Mutating a nanobody against a bacterial N-acetylglucosamine transferase

The target was bacterial UDP-N-acetylglucosamine:LPS N-acetylglucosamine transferase.

Target sequence: MKKDIKICLVGSSGGHLTHLYLLKDFWEEYDRFWVTFDKDDANSVLEYEKKYYCYFPTNRNIKNLFKNTMLAIKVLKKEKPDLIISSGAAVAVPFFYIGKLFGAKTVYLEVFDRIDSPTLTGKLVKPVTDKFLVQWEELEKIYKNSKNIGGIF

Starting nanobody, numbered sequentially along the chain: QVQLQESGGGTVQPGGSLKLSCSAAPETTLSDYDIGWFRQAPGQEREFVAGIDGDFDLTYYADSVKGRFTISRDNAMNAVYLQMNSVKAEDTAVYYCAARRGVLFRKRPSYFDYWGQGTQVTVSS

The predicted pose of the binder on its target:
């Protein structure tokens, strides 16, 4: 029986954030906070949400990977979420690895526009992901022990 | 295929209590599914009442039933229950148990693949 859990939702702005927002049925009744980019679209979508801003760009940027790892340690130690959910992009990696160290459960959703090929982020977080979700049958065959949840729309 | 059976419906006075059960055949392990209770009054669309997800046992409630209804899962009995307390006339409806295979709970009826036959709850003074 779970009653007072805290959910950490990690996603870059744009489509990744939209994927997480569309899961509103799941998270809206629970205490939560977001980790996203300080960009206009993210700030509009998350206007009334508790949020932390991570460093971008995240792809192929080792300096920002280090900064986001330090951010993950600080935020996750403070907030102590029970569940971390992400659709990517690369910012999910430090949050998932550090989150597992703090005992959080991790849920990763591969993005809708990846029909038949895995993302690099998906591959990197798979070893530390408790529930790995895909939206297409082709990805279900590629990611062992993943769950196909169909389209989220 | 998942076959669901509701039970526990009946007539109850306003302010009273009733407990609904949703069960499945032994070959179906309900703890692997998101389970939702829905209700439909005559002339109305089927509406979400309460739900419990299969992976985290997180619970969900419609605003109209929060604080009065409690959903629970009993894995030993392979059942999900809806405890209805402080019932009101507007709770009169056919109650359906529904199941979906998935993670990250959803509330719309279209996301649920398997449905029971329904059990009538009538709140009468």
């Amino acid at each position: 029986m779970k009653k007072d859990i805290k959910i950490c939702l990690v996603g870059s702005s744009g489509g990744h954030l939209t994927h997480l927002y569309l899961l509103k049925d799941f998270w809206e009744e629970y205490d939560r906070f977001w980790v996203t980019f300080d960009k206009d679209d993210a700030n509009s979508v998350l206007e009334y949400e508790k949020k932390y801003y991570c460093y971008f760009p995240t792809n192929r940027n080792i300096k920002n990977l280090f900064k986001n790892t330090m951010l993950a340690i600080k935020v996750l130690k403070k907030e102590k979420p029970d569940l971390i959910i992400s659709s990517g992009a690369a910012v999910a990696v430090p949050f998932f690895y550090i989150g597992k160290l703090f005992g959080a459960k991790t849920v990763y959703l591969e993005v809708f526009d990846r029909i038949d090929s895995p993302t690099l982020t998906g591959k990197l977080v798979k070893p530390v992901t408790d529930k790995f979700l895909v939206q297409w049958e082709e990805l279900e065959k590629i990611y062992k022990n993943s769950k196909n949840i169909g389209g989220i729309f | 295929q998942v076959q669901l059976q509701e039970s526990g419906g009946g007539t109850v006075q306003p302010g009273g209590s009733l407990k609904l059960s949703c069960s499945a055949a032994p070959e179906t392990t309900l703890s692997d599914y998101d389970i939702g209770w829905f209700r439909q009054a005559p002339g109305q669309e089927r509406e979400f009442v309460a739900g419990i997800d299969g992976d985290f046992d997180l619970t969900y409630y419609a605003d109209s039933v929060k604080g009065r209804f409690t959903i629970s899962r009993d894995n030993a009995m392979n059942a999900v229950y809806l405890q209805m307390n402080s019932v009101k006339a507007e709770d009169t409806a056919v109650y359906y148990c529904a199941a979906r295979r998935g993670v990250l709970f959803r509330k719309r009826p279209s996301y649920f693949d398997y449905w029971g036959q329904g059990t009538q709850v009538t709140v009468s003074s």

All structures and outcomes here were computed predictions, not laboratory measurements.

Candidate 1 introduced L58F and L104H into the starting nanobody, the first template. Once they were made, the predicted interaction was severely undermined. Binder L58 in CDR2 had rested on target I5, F26 and Y30, and L104 in CDR3 on target L23, F26, V107 and L133. No reliable pose emerged, perhaps because these hydrophobic sites could not accept a bulkier ring or a polar histidine.

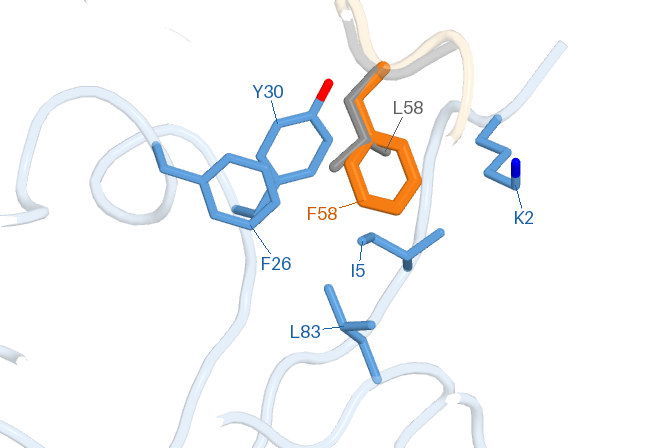
L58F beside target I5, F26 and Y30, with the old side chain gray, the new one orange and target residues blue. Dashes in these pictures mark polar contacts in a single prediction; a bond that most other predictions lack is treated as absent in the text.

Candidate 2 carried D55P, F56I and V103I, which seemed to hurt predicted binding. Proline removed the salt bridges from binder D55 to target K131 and K147. Binder F56 had lain against target F26, L83 and V107, whereas I56 met K105 and K131 in a shifted pose. Binder I103 kept target L133 and reached I149, apparently too little compensation, and the template stayed.

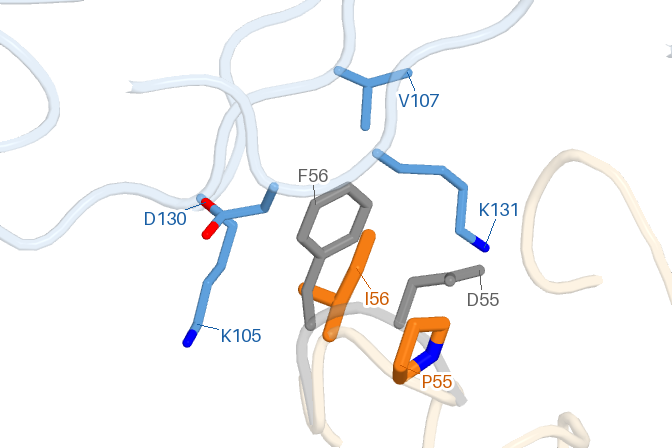
F56I and D55P with target K105, V107 and K131.

Candidate 3 combined D53N, F56W and R101S. Its predicted binding strength grew, and it became the template. Binder W56 kept the phenylalanine's contacts with target F26, L83 and V107 and added K131. Binder N53 and S101, at previously unengaged positions, only grazed target F26 and K147, respectively. The larger ring plausibly covered the hydrophobic patch better, although its effect was not isolated.

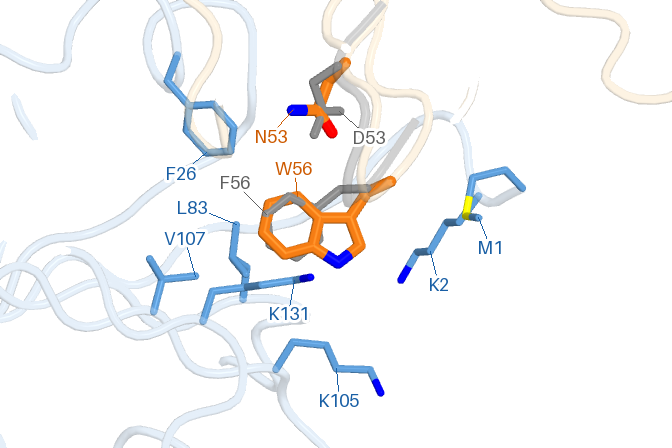
F56W and D53N with target F26, L83, V107 and K131.

Candidate 4 added V103P and Y111F in CDR3. Modelled recognition of the target was better, and both mutations were carried forward. Binder P103 kept only L133 of the valine's target partners K131, L133 and K147, while F111 settled against target I152 and F153, which tyrosine had merely brushed. New backbone hydrogen bonds joined binder D32 and G102 to target K147, and binder R106 to target L22, though one from binder Y61 to target E29 disappeared. Proline may have stiffened the loop in a useful shape.

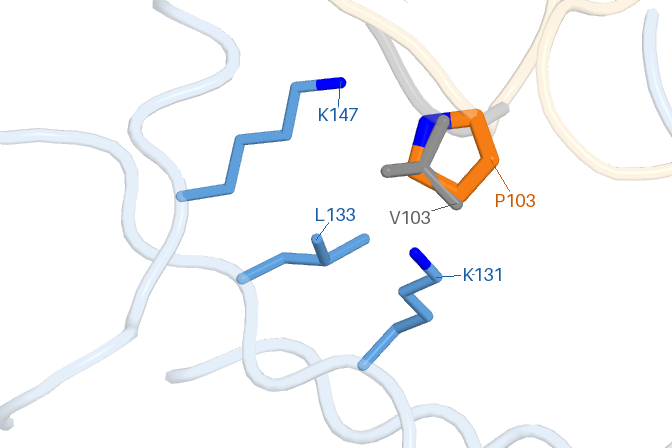
V103P with target K131, L133 and K147.

Candidate 5 tried L58Y, T59I and F105R. The computed effect on binding was strongly unfavorable, leaving no dependable pose. Binder T59 had bonded to target Y30 through its backbone, and F105 had only skimmed target D25 and F26. As in candidate 1, a ring at binder position 58 may have crowded the leucine's site among target I5, F26 and Y30.

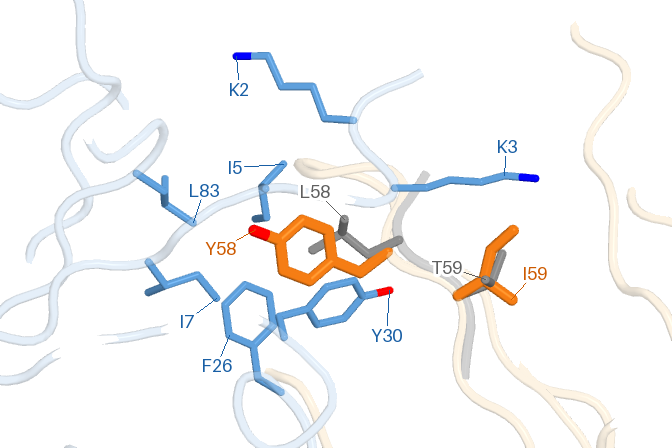
L58Y and T59I with target I5, F26 and Y30.

Candidate 6 contained W56V, S101D and L104T. With these in place, the modelled interaction was greatly weakened, and the nanobody's placement became uncertain. Binder W56 had covered target F26, L83 and V107, and L104 had covered L23, F26 and L133, while binder S101 made only glancing contact. Shrinking both hydrophobic side chains, and making one polar, probably removed too much packing.

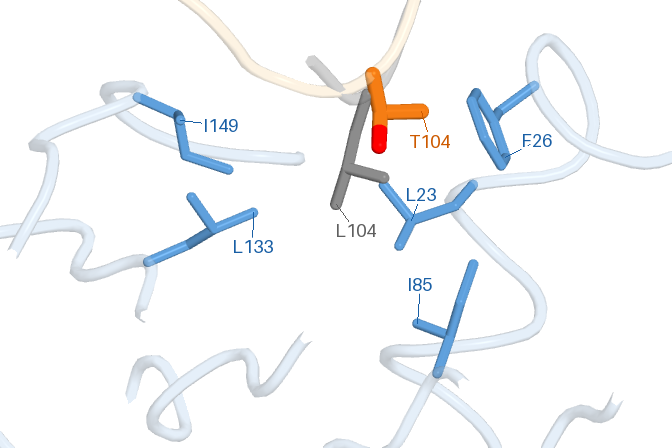
L104T with target L23, F26 and L133.

Candidate 7 brought N53D, R100I and G102Y, which appeared to hurt predicted binding badly. Binder positions 53 and 100 lost only faint contacts. Binder Y102 leaned on target N148 and I149, but the backbone bonds from binder G102 and D32 to target K147 vanished, as did the bond from binder R106 to target L22. Glycine may have permitted a close approach that tyrosine could not.

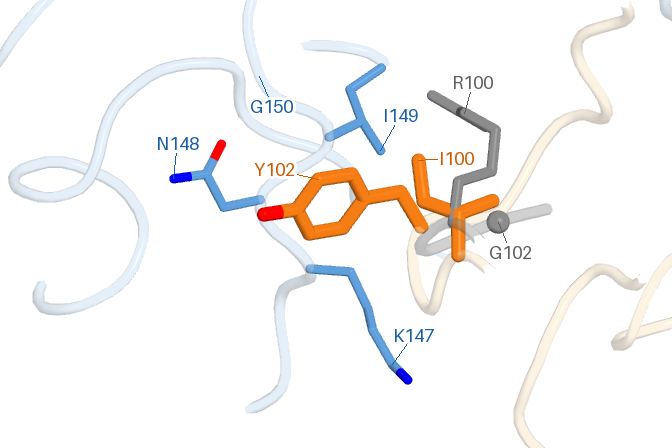
G102Y and R100I with target K147, N148 and I149.

Candidate 8 combined D55W, S101F and G102E. Its expected binding strength shrank sharply, and no credible pose remained. Tryptophan could not reproduce the salt bridge from binder D55 to target K131, and larger residues at binder 101 and 102 may have disturbed the backbone bond to target K147.

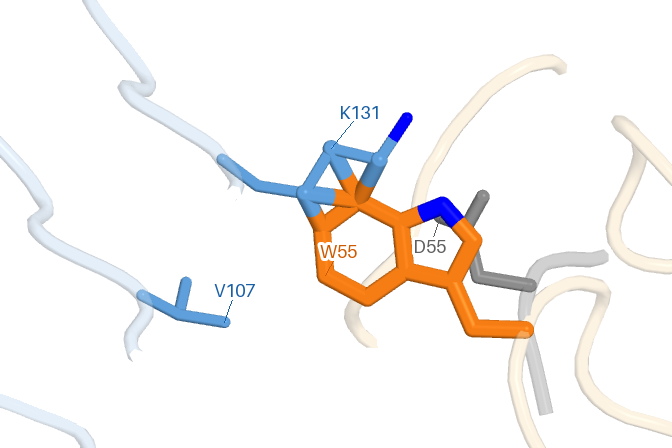
D55W with target V107 and K131.

Candidate 9 carried Y60F, S101G and K107Y. Predicted recognition was far poorer, without a trustworthy pose. Binder Y60 had hydrogen-bonded to the backbone of target F26, and binder K107 had paired with target E28 and E29. Removing that hydroxyl and that positive charge probably mattered more than trimming the lightly engaged serine.

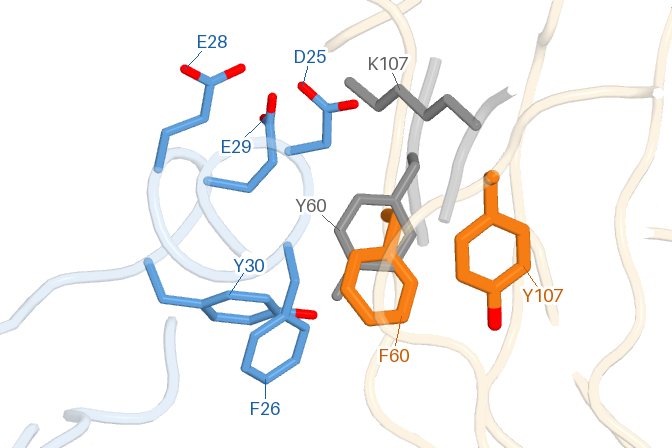
Y60F and K107Y with target F26, E28, E29 and Y30.

Candidate 10 paired W56D with S101G. The predicted effect on binding was highly unfavorable, and the complex could not be modelled reliably. A small, charged aspartate was presumably a poor substitute for tryptophan against hydrophobic target F26, L83 and V107, although S101G, shared with candidate 9, may also have contributed.

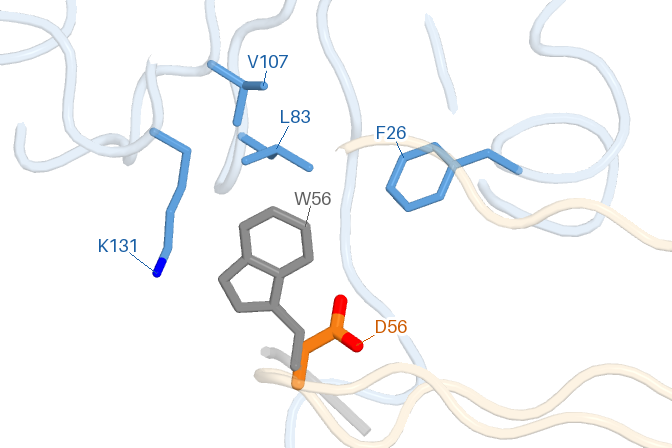
W56D with target F26, L83, V107 and K131.

Candidate 11 introduced D32Y in CDR1, along with D55E and L104S. Once they were made, the computed interaction was deeply undermined, with no convincing pose. Binder D32 had bonded to target K147 through its backbone, and D55 had paired with target K131. Either contact could have suffered, and serine at binder 104 likely left target L23, F26 and L133 poorly covered.

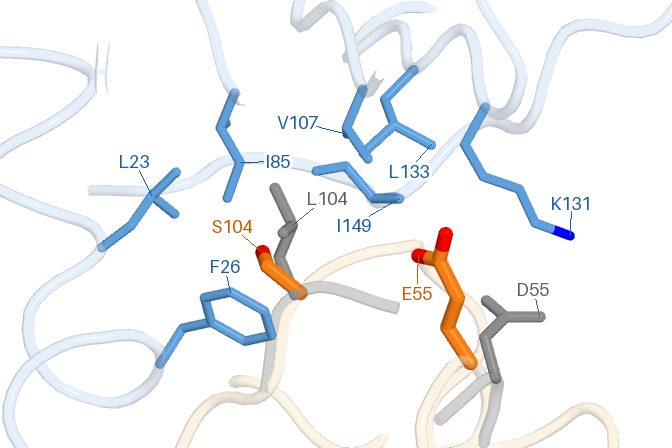
D55E and L104S with target L23, F26, K131 and L133.

Candidate 12 tried T59P, R108N and S110Q, which seemed to help predicted binding, so it became the template. Binder P59 retained threonine's backbone bond to target Y30. Binder N108 grazed target D25, as arginine had, and binder position 110 still had no steady partner. These contacts did not explain the gain, though proline may have steadied CDR2.

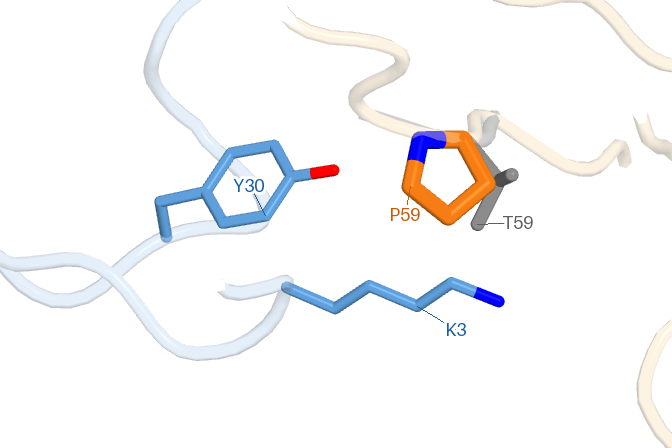
T59P with target K3 and Y30.

Candidate 13 contained N53L, Y60F and F111Y. Its modelled binding strength fell steeply, and its pose was unresolved. Binder N53 and F111 made only light contact in the template, whereas Y60 lay against target F26 and Y30 and bonded to the F26 backbone. This second setback involving Y60F suggested, without proving, that the hydroxyl mattered.

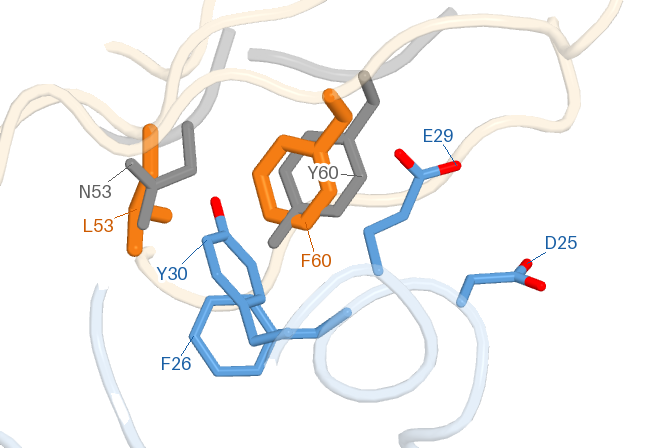
Y60F and N53L with target F26, E29 and Y30.

Candidate 14 brought N53Y, L58V and L104V. Computed recognition was much poorer, with no reliable placement. Both binder leucines had pressed against target F26 and nearby residues. Valine is also hydrophobic, but may have been too short to reach them, while tyrosine added bulk where binder N53 had only brushed target F26.

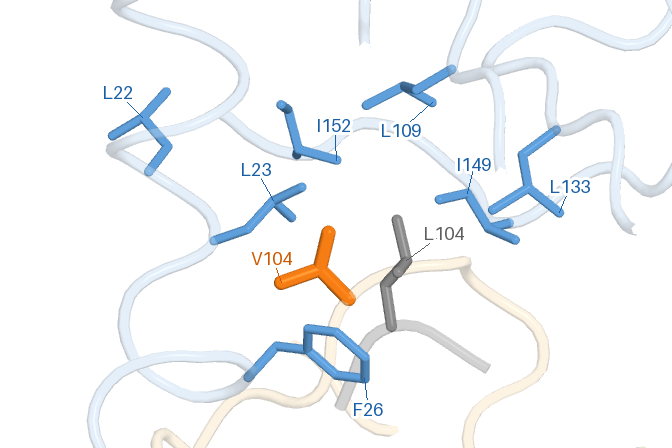
L104V with target L23, F26 and L133.

Candidate 15 combined L58P, S101F and R106Y. The expected effect on binding was very unfavorable, and no pose could be trusted. In the template, binder S101 hydrogen-bonded to the backbone of target N148, and binder R106 to those of target L22 and I152. The aromatic replacements probably broke these bonds, and proline likely gave up leucine's packing against target I5, F26 and Y30.

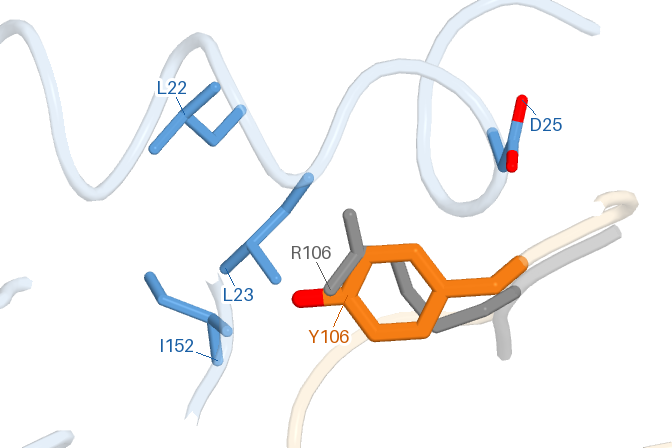
R106Y with target L22, D25 and I152.

Candidate 16 paired D55E with R100T. With both made, the predicted interaction was greatly weakened. Binder E55 kept the salt bridge to target K131 but lost aspartate's packing against it, binder T100 lost arginine's faint contact with target I149, and the nanobody adopted a different pose. The longer acid may have fitted poorly, or R100 may have supported the shape of CDR3.

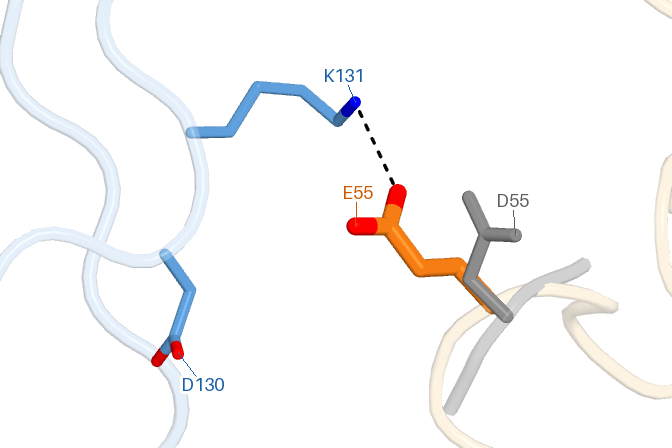
D55E with target D130 and K131.

The best design was candidate 12, predicted to bind far better than the starting nanobody. It carried D53N, F56W, T59P, R101S, V103P, R108N, S110Q and Y111F.

Final sequence: QVQLQESGGGTVQPGGSLKLSCSAAPETTLSDYDIGWFRQAPGQEREFVAGINGDWDLPYYADSVKGRFTISRDNAMNAVYLQMNSVKAEDTAVYYCAARSGPLFRKNPQFFDYWGQGTQVTVSS

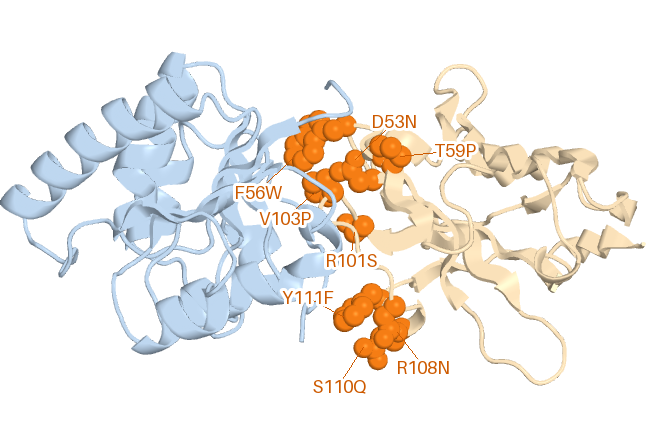
The whole final complex, with the target pale blue, the binder pale orange and side chains that differ from the start as orange spheres.

Because mutations always came in groups, the preference at each position remained an inference. The predictions favored hydrophobic coverage of the surface around target F26: a large aromatic at binder 56 against target L83 and V107, leucine at binder 58 against target I5 and Y30, and leucine at binder 104 against target L23 and L133. Around this core, they favored binder D55 opposite target K131, binder K107 opposite target E28 and E29, and binder Y60, S101 and R106 as hydrogen-bond partners for the target backbone. Glycine at binder 102 and prolines at 59 and 103 appeared to suit the loops. In the binder, the predictions argued against smaller or charged residues at 56, reshaping either leucine, adding bulk at 102, removing the Y60 hydroxyl, and replacing D55, even with glutamate.